Biochemist: The target is myosin heavy chain 11: MAQKDQLSDDEKFLFVDKNFINNPVAQADWAAKKLVWVPSEKQGFEAASIKEEKGDEVIVELVENGKKVTVGKDDIQKMNPPKFSKVEDMAELTCLNEASVLHNLRERYFSGLIYTYSGLFCVVVNPYKQLPIYSEKIIEMYKGKKRHEMPPHIYAIADTAYRSMLQDREDQSILCTGESGAGKTENTKKVIQYLAMVASSHKGKKDTSITVSGRSCPLAATWQMGLGLEG

The starting nanobody, numbered sequentially along its chain, is: QVQLQESGGGLVQAGGSLRLSCAASGRTFRIRGMGWYRQAPGKERELVATIISGFIITYADSVRGRFTIARDNAKNTVYLQMNSLNPEDTAVYYCNALAYDPERGEIVDYWGQGTQVTVSS

Co-folded model of the target and the binder:
Amino acid sequence: MAQKDQLSDDEKFLFVDKNFINNPVAQADWAAKKLVWVPSEKQGFEAASIKEEKGDEVIVELVENGKKVTVGKDDIQKMNPPKFSKVEDMAELTCLNEASVLHNLRERYFSGLIYTYSGLFCVVVNPYKQLPIYSEKIIEMYKGKKRHEMPPHIYAIADTAYRSMLQDREDQSILCTGESGAGKTENTKKVIQYLAMVASSHKGKKDTSITVSGRSCPLAATWQMGLGLEG
Amino acid sequence: QVQLQESGGGLVQAGGSLRLSCAASGRTFRIRGMGWYRQAPGKERELVATIISGFIITYADSVRGRFTIARDNAKNTVYLQMNSLNPEDTAVYYCNALAYDPERGEIVDYWGQGTQVTVSS
Repeated sequence: MAQKDQLSDDEKFLFVDKNFINNPVAQADWAAKKLVWVPSEKQGFEAASIKEEKGDEVIVELVENGKKVTVGKDDIQKMNPPKFSKVEDMAELTCLNEASVLHNLRERYFSGLIYTYSGLFCVVVNPYKQLPIYSEKIIEMYKGKKRHEMPPHIYAIADTAYRSMLQDREDQSILCTGESGAGKTENTKKVIQYLAMVASSHKGKKDTSITVSGRSCPLAATWQMGLGLEG
Repeated sequence: QVQLQESGGGLVQAGGSLRLSCAASGRTFRIRGMGWYRQAPGKERELVATIISGFIITYADSVRGRFTIARDNAKNTVYLQMNSLNPEDTAVYYCNALAYDPERGEIVDYWGQGTQVTVSS
């Protein structure tokens, strides 16, 4: 779907602003400064530039304050080029590591984008408020779309399960994992509401079903949903 | 604009069975799905089962194979047959209806007042 000149109030919570991503100055700066992730007591990880390597130790300059610190070589994590900023599917990152994943989720979340794909799963960061991305308009935008044709949304998971159930006449499973209190019930309801909207014009056999499963996960305030076969 | 009336709760021994019923009234032509949720003390409300458009059935993993949901469209009534009950099934069970609101352009929830199910060991 081609982007309009401006995003509507609801679309701002789904689409990344393309003007932000294409910054050749940032790409050149990233390459010239040898930017990496290093441990931070305050933030878990922070950006730094490599200045000198001494065997198993590396001297880096912290981006935030310009201080030089020494870190172990094994404590450094590679940083993705800026063109992967706010990427919709973290499986597409060139440097897949803990710092890069957390950074991408954080950058998307602070931009109002609570959904991010990670391979077969949709990672959801709980916004703790209602967002305007669950209307009939949004449902119709995702109905029948391939995953890459629309921004990340739990509706893409639901639509895929629905279409597979109809086409293959097989039960489908939607796996939902996360910590208790992270919004499992609310995300389950959104899948059910999507199915209620989309299925009203179709008929099928009563012996076809979709199973929703829940499990606890150590990531606070996040849930993962993906397709699975019942086993 | 949709009203739900539940029945069939009660006390039952482990391994026993209960059948919950929920009748819908009001603007029932707007109903796209019906189902059951449950809430145990100190826990959040969780999905038990739904039936959408009379043919899409969803079960929570913890009840699959033991519970059966069915809908009588002529009576606008949904049933939950609960077999092989165990103490973890003890909760208040809430009937839910999913109705299309054309003014809001969205599906809205309606809830019953709940019926207590208690499974003794």

Structural biologist: All the structures and binding outcomes here are computed predictions, and none has been measured.

Biochemist: Is this binder improved by Ser53→Leu/Ile56→Met/Gly105→Ile?

Structural biologist: It appears not; predicted binding is far worse. In the starting nanobody's CDR2, Ser53 hydrogen-bonds to the backbone of target Ala199, and Ile56 rests against target Tyr162 and Met165. Gly105, in CDR3, only grazes the target. Leucine cannot make that side-chain hydrogen bond, but the variant has no reliable docked model, so I can't single out a swap. The starting design remains the incumbent.

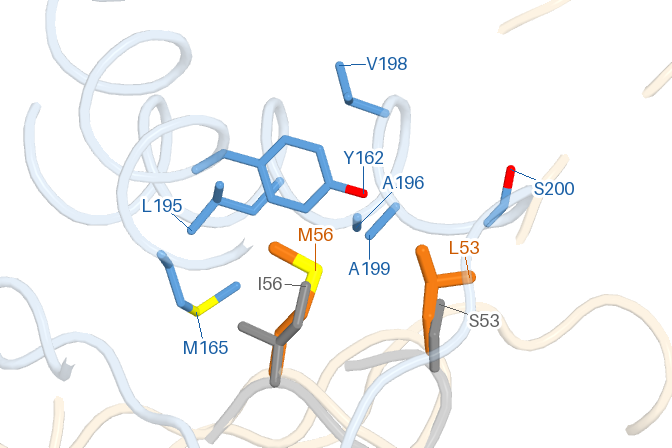
Ile56→Met and Ser53→Leu, laid onto the earlier design's pose near target Tyr162, Met165 and Ala199, with old side chains gray, new ones orange and target residues blue. Dashes in these pictures mark polar contacts in a single prediction; only those that persist from model to model count as bonds in the text.

Biochemist: Classify the effect of Ile52→Ala/Ile56→Tyr on binding: increased, decreased or unchanged?

Structural biologist: Sharply decreased, by prediction. The binder's Ile52 covers a hydrophobic stretch of target helix formed by Ile192, Leu195 and Ala196. Alanine would cover much less, while tyrosine adds bulk beside target Tyr162 and Met165. Either could hurt, but no trustworthy pose emerges to show how.

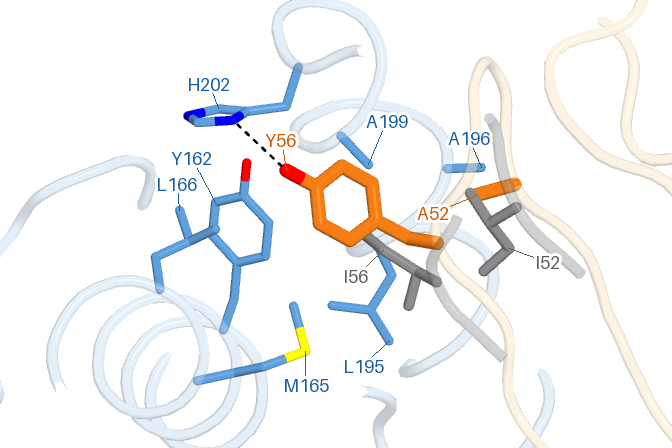
Ile56→Tyr and Ile52→Ala beside target Tyr162, Met165, Leu195 and Ala196.

Biochemist: Gain, loss or no change from Ile107→Leu?

Structural biologist: Essentially no predicted change. In CDR3, Ile107 lies against target Ala196 and Met197, whereas leucine meets Gln193 and Met197. The binder's Leu98 gains packing on Gln193, and its Asp109 loses a hydrogen bond to that residue. These similar hydrophobic side chains seem to make an even trade, so the incumbent stays.

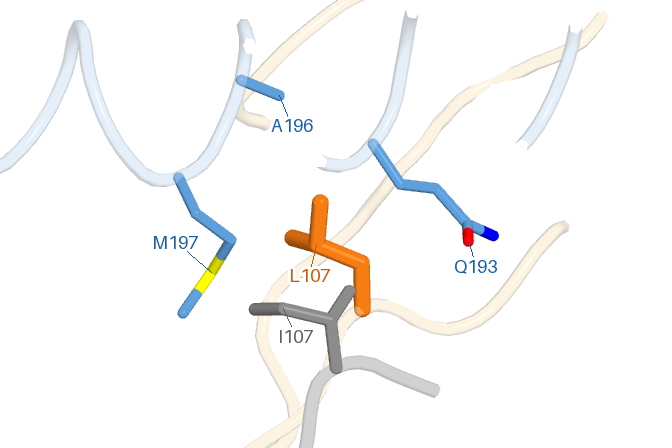
Ile107→Leu beside target Gln193, Ala196 and Met197.

Biochemist: Verdict on Gly54→Lys/Leu98→Asp/Tyr100→Arg?

Structural biologist: Detrimental in the prediction, with no dependable pose. In the incumbent, Gly54 brushes target Lys206, Leu98 sits loosely over target Ile192, Gln193 and Ala196, and Tyr100 hydrogen-bonds to target Glu136 while touching Met197. A lysine near a lysine, or a carboxylate over a largely nonpolar surface, could be costly. With three charges introduced together, that remains an inference.

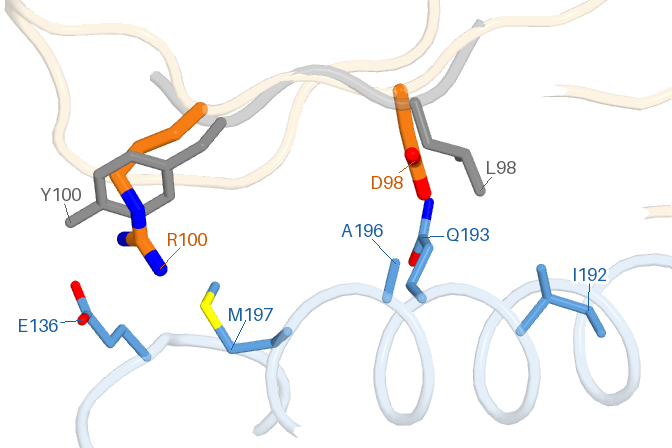
Tyr100→Arg and Leu98→Asp, laid onto the earlier design's pose near target Glu136, Ile192, Gln193 and Met197.

Biochemist: Quick sanity check on Arg32→Gln/Ile52→His: gain, loss or wash?

Structural biologist: A large predicted loss. Arg32, in CDR1, lies against target Ala196 and Ser200 and hydrogen-bonds to the serine. Glutamine is shorter, and histidine at 52 brings a polar ring to the hydrophobic patch around target Leu195. I suspect that mismatch, though the variant cannot be placed with confidence and the swaps aren't separated.

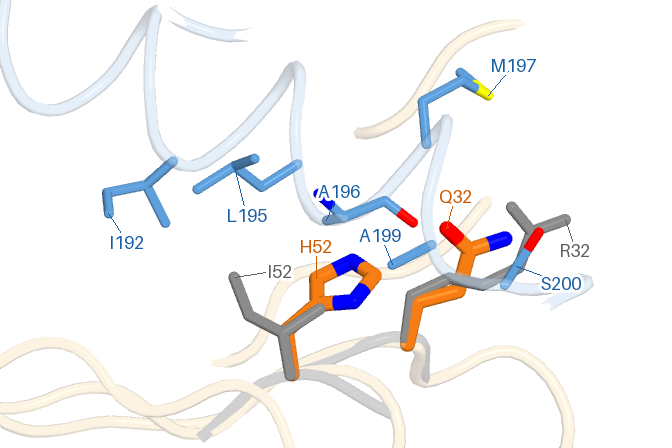
Ile52→His and Arg32→Gln, laid onto the earlier design's pose near target Ile192, Leu195, Ala196 and Ser200.

Biochemist: What's Ser53→Asp/Ile57→Leu likely to do to binding?

Structural biologist: Likely nothing. The hydrogen bond from binder position 53 moves from the backbone of target Ala199 to that of Ser201. Leu57 keeps isoleucine's backbone pairing with Ile210 on the target's strand, adds pairing with Thr208 and touches Asp207. The binder's Thr50 also settles against target Ile192. The extra contacts bring no predicted advantage, and the swaps aren't kept.

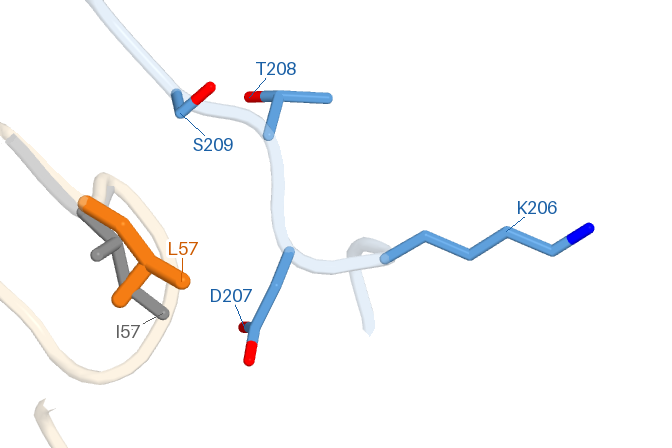
Ile57→Leu alongside target Asp207, Thr208 and Ser209.

Biochemist: Is the binder improved by Arg32→Tyr/Gly105→Ala?

Structural biologist: It appears not; modelled binding falls steeply, and no convincing complex forms. A rigid ring replaces the flexible arginine against target Ala196 and Ser200. Gly105 hardly reaches target Glu136 and Met197, but glycine allows backbone shapes that other residues resist, so the CDR3 loop could be affected too. Neither explanation is established.

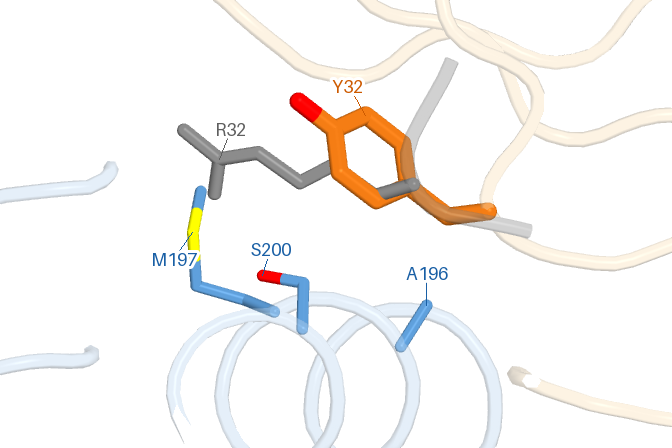
Arg32→Tyr near target Ala196, Met197 and Ser200.

Biochemist: How would you classify Thr50→Trp/Ile57→Asn/Gly105→Leu?

Structural biologist: Greatly decreased predicted binding, again without a credible pose. The binder's Thr50 just reaches target Ile192, and there may be no room for tryptophan. Ile57 pairs with target Ile210 through its backbone, which asparagine could in principle do, although it favors strands less. Gly105 is replaced again as well, so the cause is unresolved.

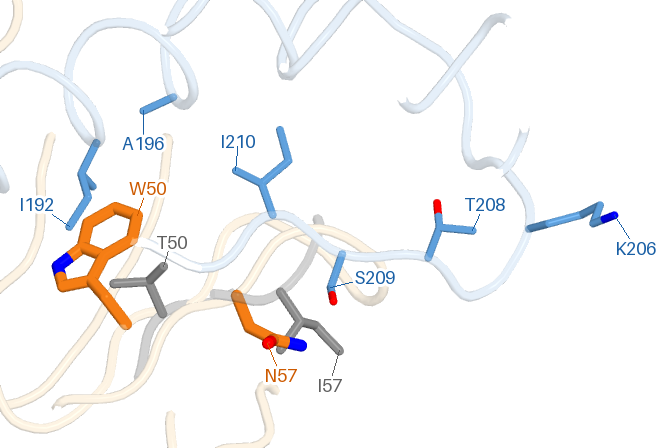
Ile57→Asn and Thr50→Trp near target Ile192, Thr208 and Ile210.

Biochemist: Gain, loss or no change from Ile52→Ala/Ser53→Thr/Leu98→Lys?

Structural biologist: A heavy loss is predicted, and the docking is too uncertain to read. Threonine retains the hydroxyl that Ser53 offers to target Ala199. However, alanine strips most of the side chain covering target Ile192, Leu195 and Ala196, and Lys98 brings a charge to the same helix. Poorer hydrophobic coverage is a plausible reason.

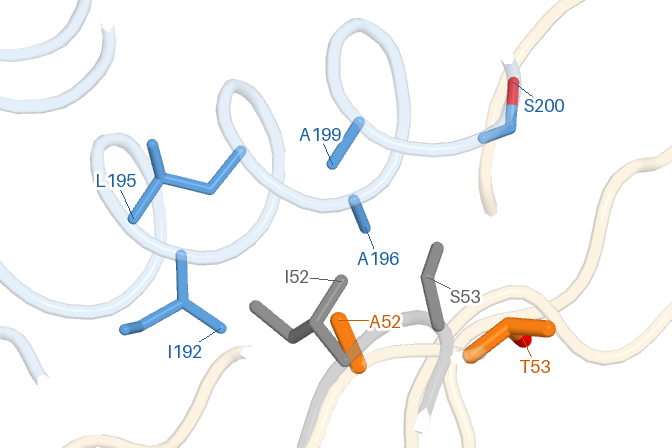
Ile52→Ala and Ser53→Thr, laid onto the earlier design's pose near target Ile192, Leu195, Ala196 and Ala199.

Biochemist: Verdict on Ile56→Leu/Ile57→Thr?

Structural biologist: Beneficial, by prediction. Leu56 keeps the contacts with target Tyr162 and Met165 and also reaches Leu195 and Ile210. Thr57 preserves the backbone pairing with Ile210 and adds a hydrogen bond to the backbone of Thr208. Elsewhere, the binder's Leu47, Thr50 and Tyr59 gain packing on target Val212, Ile192 and Ser209, respectively.

Leucine's shape may fill the hydrophobic site better, while threonine combines a liking for strands with a hydroxyl. The pair shares the credit, and this variant becomes the incumbent.

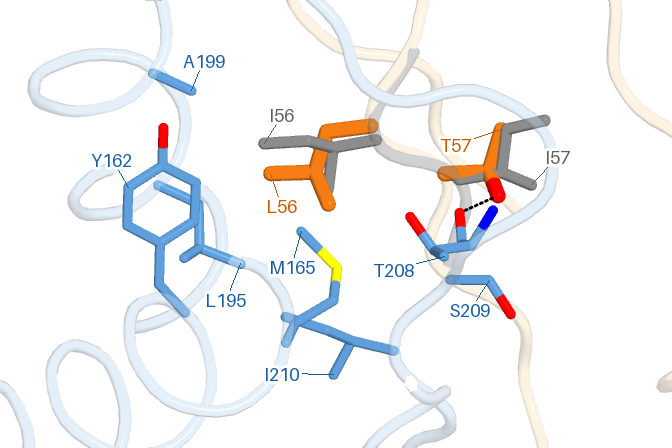
Ile56→Leu and Ile57→Thr among target Tyr162, Met165, Leu195, Thr208 and Ile210.

Biochemist: Quick check on Tyr100→Phe/Asp109→Pro: gain, loss or wash?

Structural biologist: A predicted loss. Phe100 still lies against target Glu136 and Met197, but lacks the hydroxyl that bonds to the glutamate. Pro109 gives up the salt bridge to target Lys189 and merely skims Gln193. The binder's Trp111 gains packing on Lys189, which apparently doesn't make up for two missing polar links from CDR3. The incumbent stands.

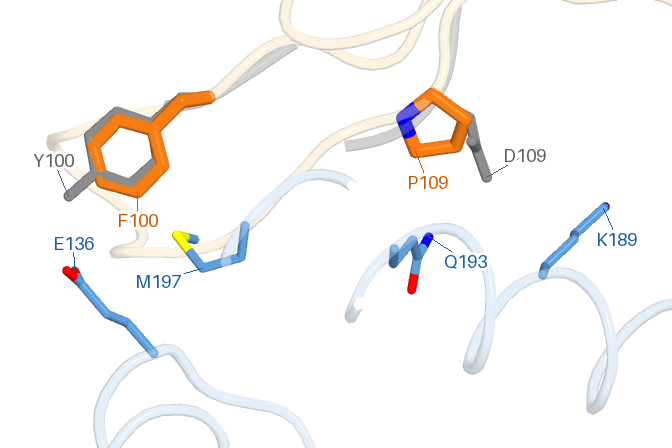
Tyr100→Phe and Asp109→Pro near target Glu136, Lys189, Gln193 and Met197.

Biochemist: What's Tyr59→Arg likely to do to binding?

Structural biologist: Likely enhance it. In CDR2, Tyr59 touches target Ser209 and pairs through its backbone with Ile210 and Val212. Arginine pairs with Val212 and Gly214 instead. The binder's Leu47 and Trp111 gain packing on target Ile192 and Lys189, while Ser53 loses its bond to target Ala199 and Arg64 its packing on target Thr211.

This single swap earns the credit, but Arg59 shows no salt bridge, and the contacts don't clearly explain the gain. It joins Leu56 and Thr57 in the incumbent.

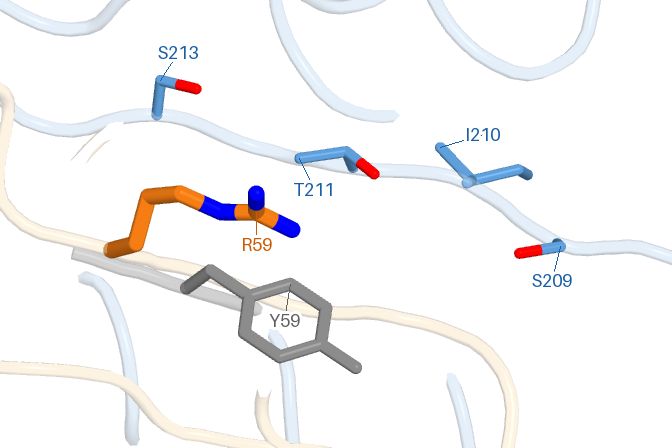
Tyr59→Arg beside target Ser209, Ile210, Thr211 and Ser213.

Biochemist: Is the binder improved by Phe55→His/Thr58→Ile/Tyr100→Arg?

Structural biologist: It appears so; predicted binding strengthens. Phe55 rests on target Ala199, whereas histidine hydrogen-bonds to Asp207 and pairs its backbone with Thr208. Ile58 packs against target Ile192 and Leu195, which threonine only brushes. Arg100 replaces tyrosine's hydrogen bond and packing with a salt bridge to target Glu136. Some neighboring packing improves, although hydrogen bonds from the binder's Arg32 and Asp109 disappear, as does Trp111's contact with target Lys189.

Each new side chain suits its partner chemically, but their shares can't be separated. All three enter the incumbent. Arg100 also features in the earlier losing variant with Lys54 and Asp98, which suggests those companions are the problem there.

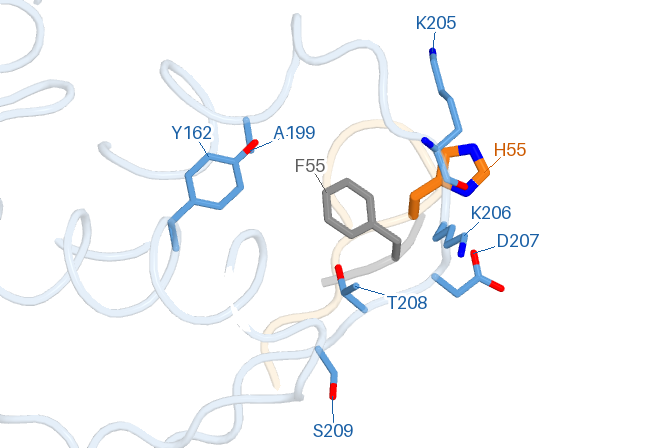
Phe55→His near target Ala199, Asp207 and Thr208.

Biochemist: Classify Arg32→Leu/Glu106→Asp: increased, decreased or unchanged?

Structural biologist: Unchanged, near enough, in the prediction. Leu32 keeps the contact with target Ala196 but drops Ser200, and the binder's Ile52 slips off target Ala199. Either acid at 106 sits at the fringe, scarcely reaching target Glu136. Arginine thus seems dispensable at 32 in this design, perhaps because leucine supplies similar aliphatic packing. Neither swap is kept.

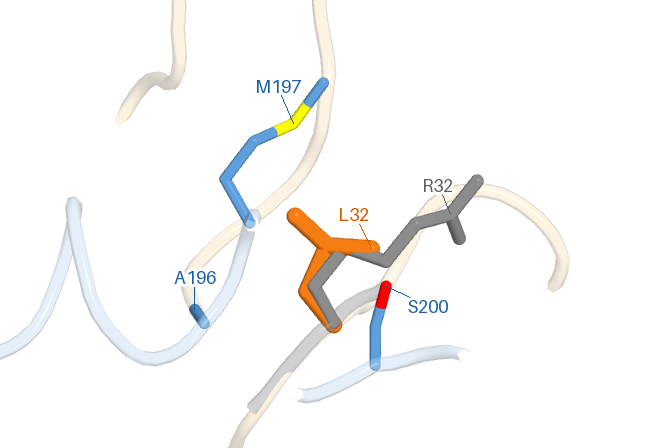
Arg32→Leu near target Ala196, Met197 and Ser200.

Biochemist: Gain, loss or no change from Leu98→Arg?

Structural biologist: A large predicted loss. The binder's Leu98 now packs against target Ile192 and Gln193, and arginine keeps only Ile192. Framework Tyr37 also loses contact with target Thr185 and Lys189. A long, charged side chain probably fits poorly here and disturbs its neighbors. That agrees with the losing variants carrying aspartate or lysine at 98, and this time the swap is isolated.

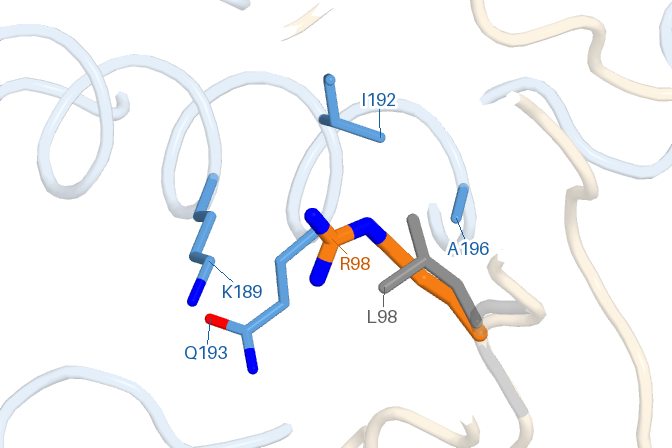
Leu98→Arg beside target Lys189, Ile192, Gln193 and Ala196.

Biochemist: Verdict on Leu56→Tyr/Arg100→Asn/Ile107→Glu?

Structural biologist: Strongly detrimental, by prediction. Tyr56 keeps target Met165 and picks up Ala199, but loses Tyr162 and Ile210. Asn100 forfeits the salt bridge to target Glu136, and Glu107 shifts from target Gln193 to Met197. The binder's His55 also loses its bonds to target Asp207 and Thr208, and Ile52 leaves Ala199. Tyrosine may be too bulky for its site, but both CDR2 and CDR3 suffer, so blame can't be apportioned.

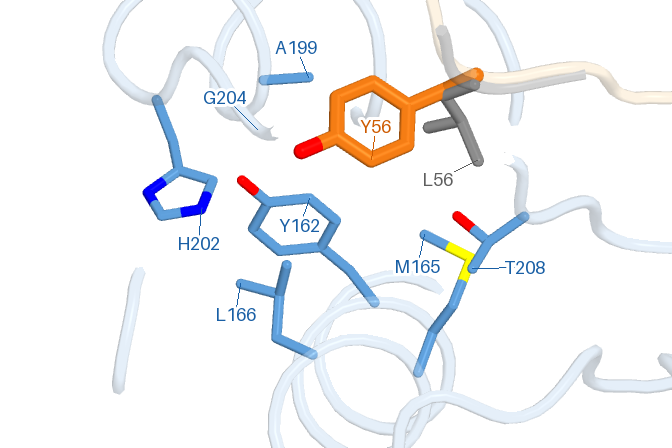
Leu56→Tyr near target Tyr162, Met165, Ala199 and Thr208.

Biochemist: Which design comes out best overall?

Structural biologist: The one carrying Phe55→His/Ile56→Leu/Ile57→Thr/Thr58→Ile/Tyr59→Arg/Tyr100→Arg. Its interface is confidently modelled, and its predicted binding is far better than the starting nanobody's.

Its sequence is: QVQLQESGGGLVQAGGSLRLSCAASGRTFRIRGMGWYRQAPGKERELVATIISGHLTIRADSVRGRFTIARDNAKNTVYLQMNSLNPEDTAVYYCNALARDPERGEIVDYWGQGTQVTVSS

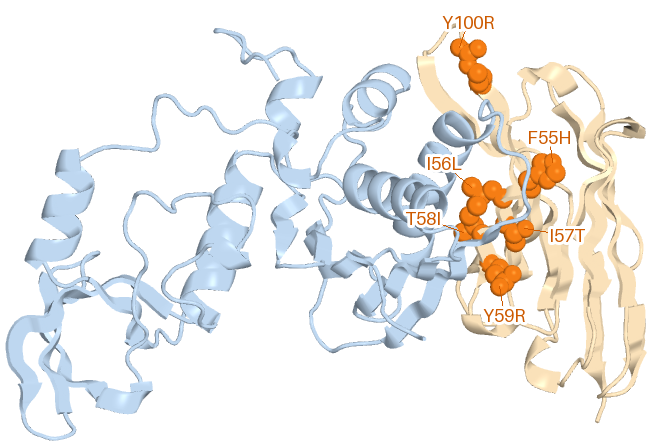
The whole final complex, with the target pale blue, the binder pale orange and the side chains that differ from the start as orange spheres.

Biochemist: So what does this target want from a binder?

Structural biologist: The predictions favor a CDR2 that pairs with the target's strand while packing against its helices. Binder positions 55, 57 and 59, with nearby Asp61, make backbone bonds to target Thr208, Ile210 and Val212. The best design has polar side chains there, with His55 reaching target Asp207 and Arg59 reaching Ser209.

Against the helices, the predictions favor medium-sized aliphatic residues. Leu56 meets target Tyr162 and Met165, while Ile52, Ile58, Leu98 and framework Leu47 together cover the face bearing Ile192, Leu195 and Ala196. CDR3 adds complementary charges, with Arg100 opposite target Glu136 and Asp109 opposite Lys189. Leucine seems tolerated at binder positions 32 and 107.

The clearest thing to avoid is arginine at 98, and probably any charge there. The other warnings come only from combined swaps: a small or polar residue at 52, tyrosine at 56, replacing Gly105, and removing CDR3's polar links to target Glu136 and Lys189.